Mutations at an antibody interface with a bacterial DUF2283 protein

The site on this bacterial DUF2283 domain-containing protein posed a problem of mixed chemistry. Glutamates and aspartates lay among aromatic and aliphatic side chains, so an antibody Fv had to cover nonpolar surface without stranding charges away from water. All structures were predicted, and every effect came from comparing modelled interfaces rather than from measurement.

Target sequence: MTIEYSKEADAIYVYFKEEFVAKSKEIEDGVVIDFDEKGQLIGIEVLDVSQRFSLSDIVNVNIENLPVEAVSK

Starting Fv: VH: EVQLVESGGGLVKPGGSLKLSCAASGFNLGSSDVSWVRQSPEKRLEWVATISTYGDRIYYPDSVKGRFTISRDNAKNTLYLQMSSLRSDDTAIYYCTRENRAGPAMAYWGQGTILTVSS VL: DIVVTQSPKFMSTSAGDRVSITCKARQDAELLANWYQQKPGQSPKLLIYRAKYKVTGVPDRFTGSGSGTDFTLTISSVQSEDVADYFCQQAYGGLITFGAGTKLELK

Computed backbone of the complex, before any changes:
Amino acid sequence: MTIEYSKEADAIYVYFKEEFVAKSKEIEDGVVIDFDEKGQLIGIEVLDVSQRFSLSDIVNVNIENLPVEAVSK
Amino acid sequence: EVQLVESGGGLVKPGGSLKLSCAASGFNLGSSDVSWVRQSPEKRLEWVATISTYGDRIYYPDSVKGRFTISRDNAKNTLYLQMSSLRSDDTAIYYCTRENRAGPAMAYWGQGTILTVSS
Amino acid sequence: DIVVTQSPKFMSTSAGDRVSITCKARQDAELLANWYQQKPGQSPKLLIYRAKYKVTGVPDRFTGSGSGTDFTLTISSVQSEDVADYFCQQAYGGLITFGAGTKLELK
């Protein structure tokens, strides 16, 4: 999973997999979901990010409750 | 700052071959989908090749498939377009482009390099 | 291949006028269209992303709209620096298609 910020588009993209986009659907203003040819989720884009959030609030990513036995510290 | 600088254009006879280069700076080529787009003398834009972030997906339109090969050298941060069996309708300005996030929106364009295919 | 029909091919207008350029996909174009501006002697420049989102630095007079197969670029009050060629672009399954372009001139 990759999370990227685009200064040019003022957008955050969350990639779940690397695939060419076959279909895009804006589910609400500034939130777009991308799908592959099989209809499977590729990623989610949030636009106008600097207007929605403080960038300092989103520079840190926490993934809580992962079933990860390797991270004991 | 992101920059893309194309080179290697020139005059070639029909049936000939030519290799274009695109030097990238300000980003790693291996971190984005990158493409070649050409513009005819009539100002028509035509996409001609894409190589994906990891190089595992390469796409061409039917107009150039089998004649053009896109590749990249991540160590040199350079994109290539090998062209063969050139025809007069391949005459164009060739741009190297980098896609913006979330699919094929070309946010960055080079200055272009001119290919002329003529007797 | 996806065919993208763009109209008009040419537009001659006065400064301050409102103009619109349309882009219509003929097949199963399920992606949001992008718009490019190309000023004389320059490379194309991305103007509108995902049908309606302006790239940073694009003036407010540029507005994108539409969904499905029909997309519109509107310039609410044309300025002299807007003299350019305009292209829409769509993609499907790794294939990318541009409209034929619209040349905008001032009278």
């Amino acid at each position: 999973m990759t999370i990227e910020y685009s200064k040019e588009a003022d957008a955050i993209y969350v990639y779940f997999k690397e695939e060419f986009v076959a279909k895009s659907k804006e589910i609400e203003d500034g939130v777009v979901i991308d799908f592959d040819e099989k209809g499977q989720l590729i990623g989610i884009e949030v636009l106008d990010v600097s207007q929605r959030f403080s960038l300092s609030d989103i520079v840190n990513v926490n993934i809580e409750n992962l079933p990860v036995e390797a991270v004991s510290k | 700052e992101v920059q893309l600088v194309e080179s290697g254009g020139g005059l070639v006879k029909p049936g000939g071959s030519l290799k274009l280069s695109c030097a990238a700076s300000g980003f790693n080529l291996g971190s984005s989908d990158v493409s070649w787009v050409r513009q005819s003398p009539e100002k028509r834009l035509e996409w001609v090749a894409t190589i994906s972030t990891y190089g595992d997906r390469i796409y061409y339109p039917d107009s150039v498939k089998g004649r053009f090969t896109i590749s990249r050298d991540n160590a040199k941060n350079t994109l290539y377009l090998q062209m063969s069996s050139l025809r007069s309708d391949d005459t164009a300005i060739y741009y190297c482009t980098r896609e913006n996030r979330a699919g094929p929106a070309m946010a960055y364009w080079g200055q272009g390099t001119i290919l002329t295919v003529s007797s | 291949d996806i065919v993208v029909t763009q109209s008009p091919k040419f537009m001659s207008t006065s400064a301050g006028d409102r103009v619109s350029i349309t882009c219509k996909a003929r097949q199963d174009a399920e992606l949001l269209a992008n718009w490019y501006q190309q000023k004389p002697g320059q490379s194309p420049k991305l103007l509108i992303y995902r049908a309606k989102y302006k790239v940073t630095g694009v003036p407010d007079r540029f507005t994108g709209s539409g969904s499905g197969t029909d997309f519109t670029l509107t310039i609410s009050s044309v300025q002299s620096e807007d003299v350019a060629d305009y292209f829409c672009q769509q993609a499907y399954g790794g294939l990318i298609t541009f409209g034929a372009g619209t040349k905008l001139e001032l009278k």

Antibody residues are labelled HC (heavy chain) or LC (light chain), and unlabelled residues belong to the target. Numbering is sequential along each chain. Each design was built on, and compared with, the best so far, called the working design.

1. HC Asp33Arg + LC Tyr92Ile + LC Gly94Glu was predicted to benefit the interaction. In CDR-H1, HC Asp33 had made no lasting contact, whereas arginine formed a salt bridge with Glu18, hydrogen-bonded to the Glu19 backbone and lay against Phe20. A cation plausibly suited this acidic loop. In CDR-L3, glancing contacts gave way to LC Ile92 packing against Ala22 and LC Glu94 against Phe20, although the latter sat near the like-charged Glu37. The mutations, whose shares were not separated, all entered the working design.

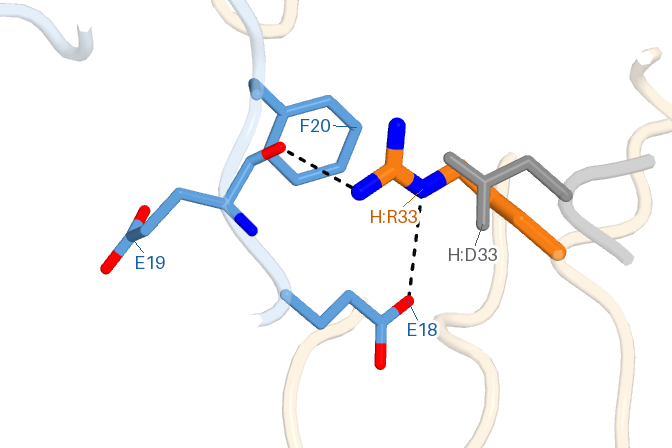
HC Asp33Arg beside target Glu18, Glu19 and Phe20, with the old side chain gray, the new one orange and target residues blue. Throughout, dashed lines are the polar contacts of just the one model drawn; the description keeps to bonds found in a majority of the models.

2. With HC Asn100Val + LC Arg50Ser, the antibody appeared in the model to bind less tightly. HC Asn100 in CDR-H3 had hydrogen-bonded to Ser6. LC Arg50 in CDR-L2 had paired with Asp34 and Glu45, hydrogen-bonded to Ser24 and covered Val32. The variant could not be placed reliably, but serine lacks the charge and reach for that role. Neither mutation was kept.

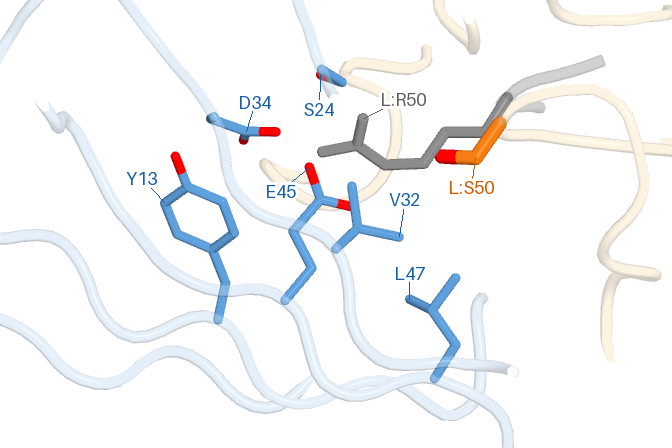
LC Arg50Ser with target Ser24, Val32, Asp34 and Glu45.

3. After HC Arg98Tyr + LC Leu32Tyr, predicted affinity was lower than that of the working design. Tyrosine at HC 98 in CDR-H3 only grazed Glu4, where arginine had formed a salt bridge. In CDR-L1, LC Tyr32 left the leucine's contacts with Val21 and Lys23 for Ser24 and the Glu26 backbone. Either the lost charge pair or the shifted packing could have been responsible, and the pair was dropped.

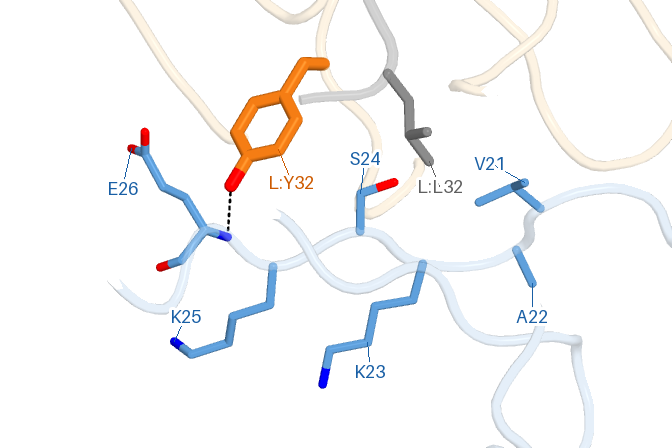
LC Leu32Tyr along target Val21 to Glu26.

4. With HC Arg57Glu + LC Val55Leu introduced, computed affinity held about steady. In CDR-H2, HC Arg57 had bonded to the Glu18 backbone and formed a salt bridge with Glu19, and glutamate put a like charge there instead. LC Leu55 in CDR-L2 rested against Glu8, as valine had. The contacts did not explain why the charge reversal was tolerated. The working design stood.

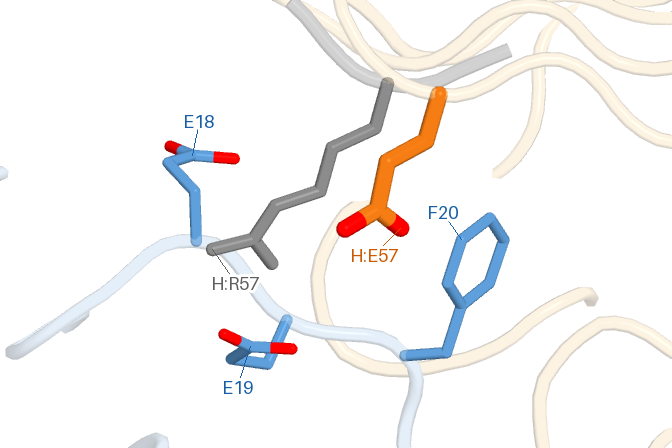
HC Arg57Glu near target Glu18, Glu19 and Phe20.

5. Predicted binding with HC Ser52Thr + LC Leu32Gly + LC Arg50His worsened greatly, and no dependable pose emerged. HC Ser52 in CDR-H2 had only brushed Glu18. Glycine removed the LC side chain that had covered Val21 and Lys23, while histidine, short and mostly neutral, was an unlikely substitute for arginine between Asp34 and Glu45. The LC mutations were the likelier causes, and the whole set was discarded.

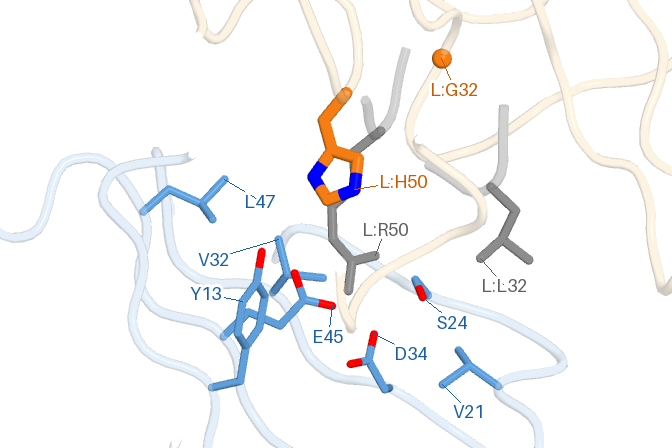
LC Arg50His and LC Leu32Gly with target Val21, Ser24, Val32, Asp34 and Glu45.

6. The LC Leu31Ile + LC Tyr53Phe variant was predicted to bind less tightly than the working design and was not retained. LC Leu31 in CDR-L1 had lain across Ser24, Lys25, Glu26 and Val32. LC Tyr53 in CDR-L2 had packed against Leu47 and hydrogen-bonded to Glu26 and the Gly30 backbone. The new pose was uncertain, so the missing hydroxyl and isoleucine's altered branching remained only possible explanations.

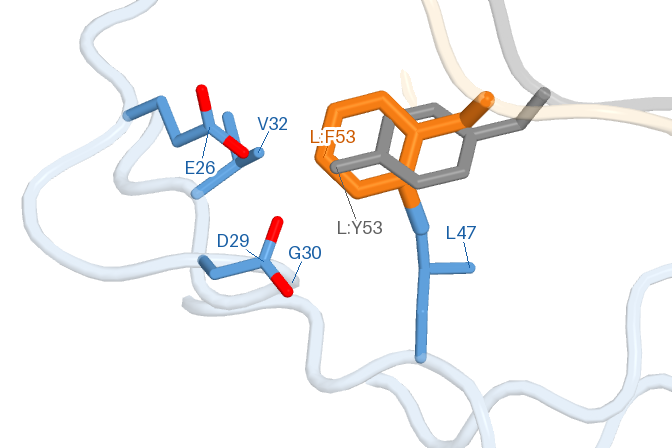
LC Tyr53Phe with target Glu26, Gly30 and Leu47.

7. The modelled interaction suffered with HC Arg33His + HC Tyr108Arg + LC Leu32Trp, which was set aside. HC His33 kept the contacts with Glu19 and Phe20 but lost the Glu18 salt bridge. In CDR-H3, HC Arg108 exchanged tyrosine's hydrogen bond and packing with Glu8 for a salt bridge. LC Trp32 left Val21 and Lys23 and scarcely reached Ser24 and Glu26, suggesting, like tyrosine earlier, that large rings fitted poorly there.

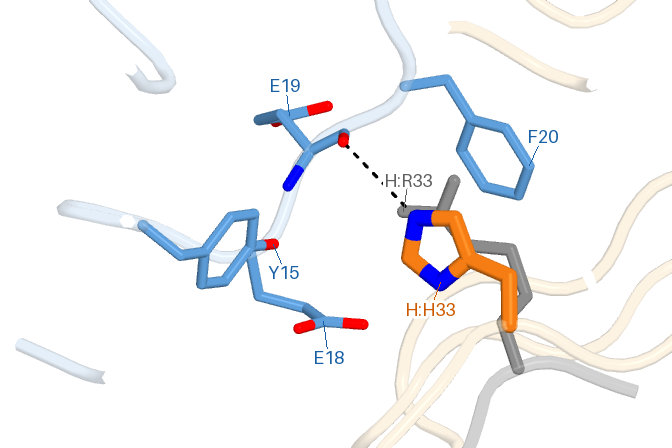
HC Arg33His beside target Glu18, Glu19 and Phe20.

8. With HC Thr53Leu + LC Tyr53Leu, the antibody was predicted to bind less tightly, and neither mutation was adopted. In CDR-H2, leucine gave up threonine's side-chain hydrogen bond to Glu18, kept the backbone bond and packed against Tyr15 and Glu18. LC Leu53 retained Leu47 but lost the bonds to Glu26 and Gly30. As with phenylalanine, the result was consistent with a role for the LC tyrosine's hydroxyl.

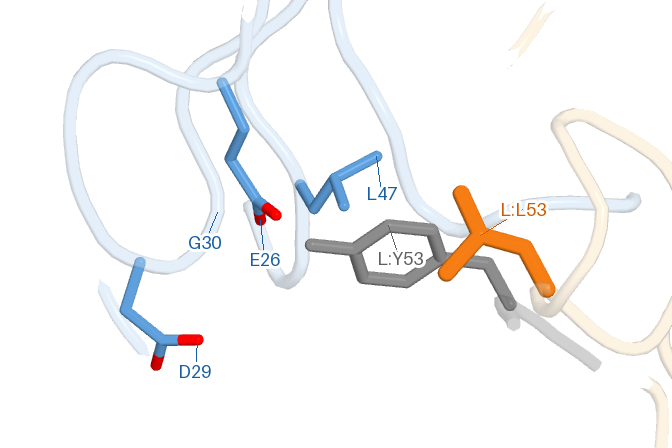
LC Tyr53Leu with target Glu26, Gly30 and Leu47.

9. After HC Thr53Phe + LC Ile92Leu, predicted affinity roughly matched that of the working design, which stayed unchanged. HC Phe53 made the same trade as leucine had, replacing a hydrogen bond with packing against Tyr15 and Glu18. LC Leu92 kept the Ala22 contact. This tolerance pointed to the LC mutation as the likelier liability in design 8.

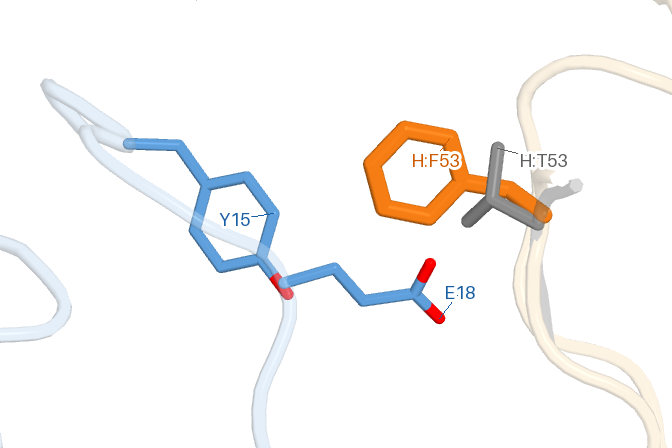
HC Thr53Phe beside target Tyr15 and Glu18.

10. With LC Leu32Met + LC Val55Ile introduced, computed affinity changed little. LC Met32 preserved the packing against Val21 and Lys23 and added Ala22, so a flexible chain seemed to fit where rings had not. LC Ile55 reached Ala9 as well as Glu8. Elsewhere, the hydrogen bond from HC Asn100 to Ser6 disappeared. Neither mutation was carried forward.

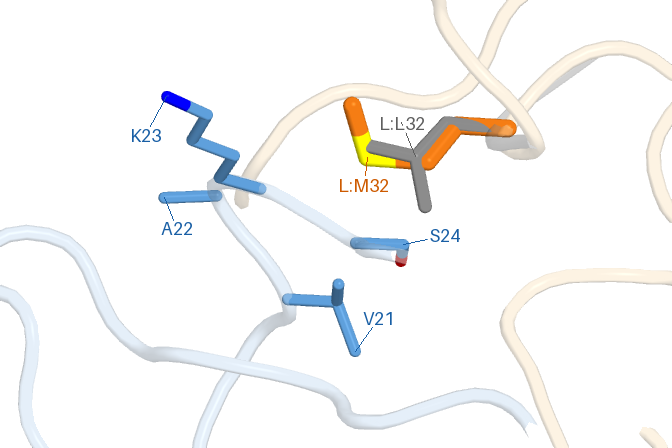
LC Leu32Met with target Val21, Ala22 and Lys23.

11. Predicted binding with HC Arg101Phe + HC Ala102Met improved. In CDR-H3, the arginine had contacted Glu4 and Tyr15, whereas phenylalanine spread across Glu4, Tyr5, Ser6, Ala11, Tyr13 and Glu45. The alanine had only skimmed Tyr13 and Glu45, whereas methionine packed against Tyr13, Tyr15, Glu18 and Ile42. Fuller burial of this strand surface probably outweighed the loss of the salt bridge between HC Arg98 and Glu4. Both mutations joined the working design.

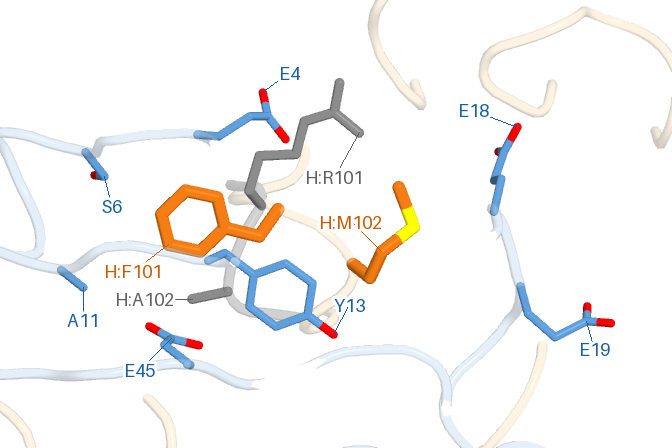
HC Arg101Phe and HC Ala102Met with target Glu4, Ser6, Ala11, Tyr13, Glu18 and Glu45.

12. The HC Glu99Arg + HC Pro104Asp variant was expected to bind less tightly than the working design and was rejected. Neither CDR-H3 position had steady target contact before or after, so direct contacts offered no explanation. Changing charges and removing a proline may have reshaped the loop, since neighbouring HC Asn100 lost its bond to Ser6.

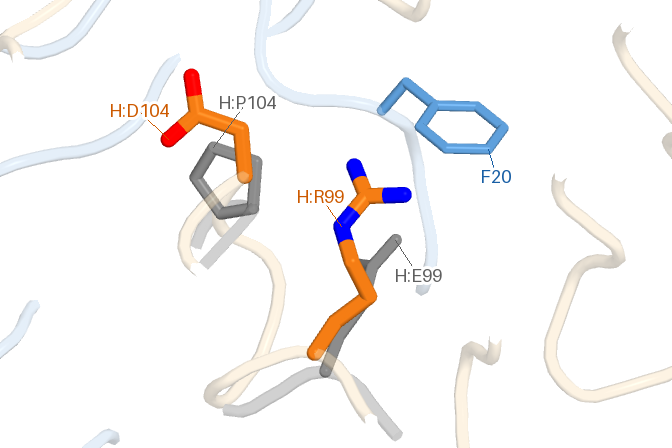
HC Glu99Arg and HC Pro104Asp, shown with target Phe20.

13. The modelled interaction benefited from HC Asn100Leu + LC Val55Leu. HC Leu100 gave up the Ser6 hydrogen bond and packed against Ala9, which LC Leu55 now reached in addition to Glu8. HC Arg98 regained its salt bridge with Glu4, and framework LC Tyr49 gained contact with Glu45. Nonpolar cover of Ala9 plausibly helped, but neither leucine could be credited alone, as LC Val55Leu had also appeared in the neutral design 4. Both were carried forward.

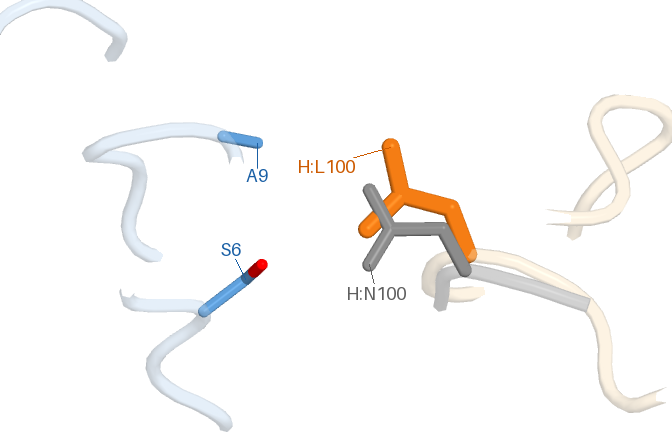
HC Asn100Leu near target Ser6 and Ala9.

14. With HC Gly30Ser + HC Thr53Ser, the antibody appeared in the model to bind about as tightly. HC position 30 in CDR-H1 remained without stable contact. HC Ser53 reproduced threonine's backbone and side-chain hydrogen bonds to Glu18, suggesting that the methyl group mattered little. The working design was retained.

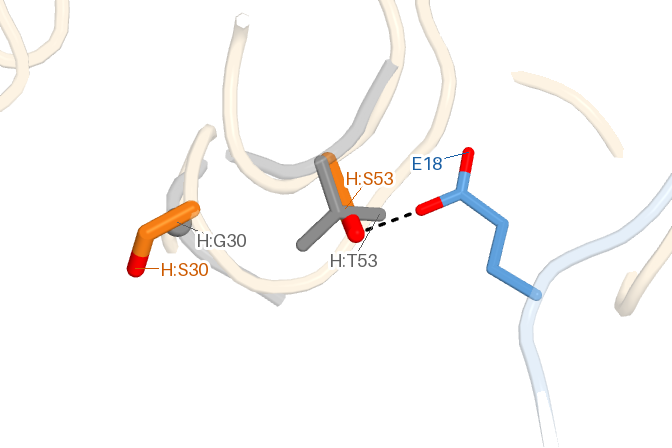
HC Thr53Ser and HC Gly30Ser, shown with target Glu18.

15. After HC Phe101Arg + HC Tyr108Asn, predicted affinity was far below that of the working design. Of the surface that phenylalanine had covered, the restored arginine touched only Tyr13, and HC Met102 lost Ile42. HC Asn108 hardly reached Glu8, against which tyrosine had packed and hydrogen-bonded. Removing both rings probably left the interface underpacked, and the variant was discarded.

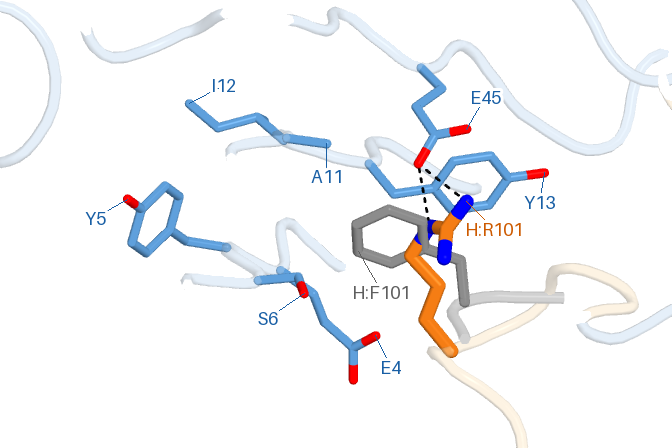
HC Phe101Arg with target Glu4, Ser6, Ala11, Tyr13 and Glu45.

16. With HC Tyr108Phe + LC Tyr49Trp + LC Thr56Pro introduced, computed affinity fell. HC Phe108 still lay against Glu8 but no longer hydrogen-bonded to it. LC Trp49 added Ala11 to its packing against Ala9, Glu45 and Leu47, but lost the Glu45 hydrogen bond. In CDR-L2, LC Pro56, lacking both an amide hydrogen and a hydroxyl, touched Glu8 and Ala9 without threonine's bonds to the Glu8 backbone. The added packing apparently did not repay these polar losses, and none of the mutations was kept.

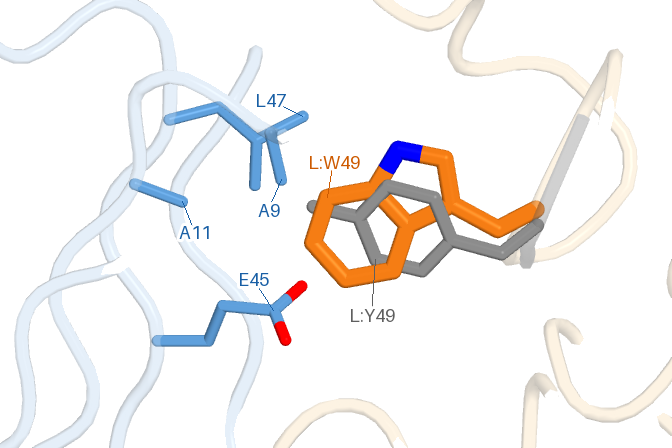
LC Tyr49Trp with target Ala9, Ala11, Glu45 and Leu47.

Design 13 was the best overall, with a confidently modelled interface and predicted binding far better than that of the starting Fv. It carried HC Asp33Arg + HC Asn100Leu + HC Arg101Phe + HC Ala102Met + LC Val55Leu + LC Tyr92Ile + LC Gly94Glu.

Final Fv: VH: EVQLVESGGGLVKPGGSLKLSCAASGFNLGSSRVSWVRQSPEKRLEWVATISTYGDRIYYPDSVKGRFTISRDNAKNTLYLQMSSLRSDDTAIYYCTRELFMGPAMAYWGQGTILTVSS VL: DIVVTQSPKFMSTSAGDRVSITCKARQDAELLANWYQQKPGQSPKLLIYRAKYKLTGVPDRFTGSGSGTDFTLTISSVQSEDVADYFCQQAIGELITFGAGTKLELK

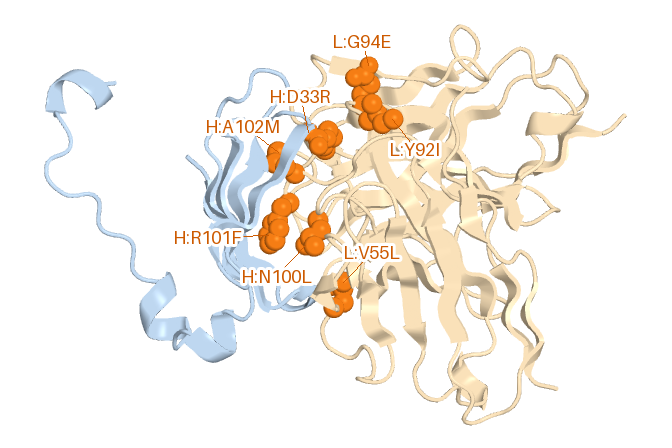
The final complex, with the target pale blue, the antibody pale orange and side chains that differ from the start as orange spheres.

Because mutations were tested in groups, preferences at single positions remained inferences. The predictions favored a nonpolar CDR-H3 core, with an aromatic ring at HC 101 over Ala11 and Tyr13 and methionine at HC 102 against Tyr15 and Ile42. They also favored leucines at HC 100 and LC 55 around Ala9, and leucine or methionine at LC 32 against Val21.

Around this core, the predictions favored arginines facing carboxylates: HC 33 to Glu18, HC 98 to Glu4, and LC 50 to Asp34 and Glu45. Hydroxyl-bearing residues were preferred at HC 108 and LC 56 for Glu8, LC 49 for Glu45, and LC 53 for Glu26. HC 53 and HC 57 appeared more permissive. The changes to avoid, on this modelled evidence, were shortening LC Arg50, placing glycine or a large ring at LC 32, replacing the ring at HC 101 with arginine, altering HC Glu99 and HC Pro104 together, and trading the hydrogen bonds to Glu8, Glu26 and Glu45 for packing alone.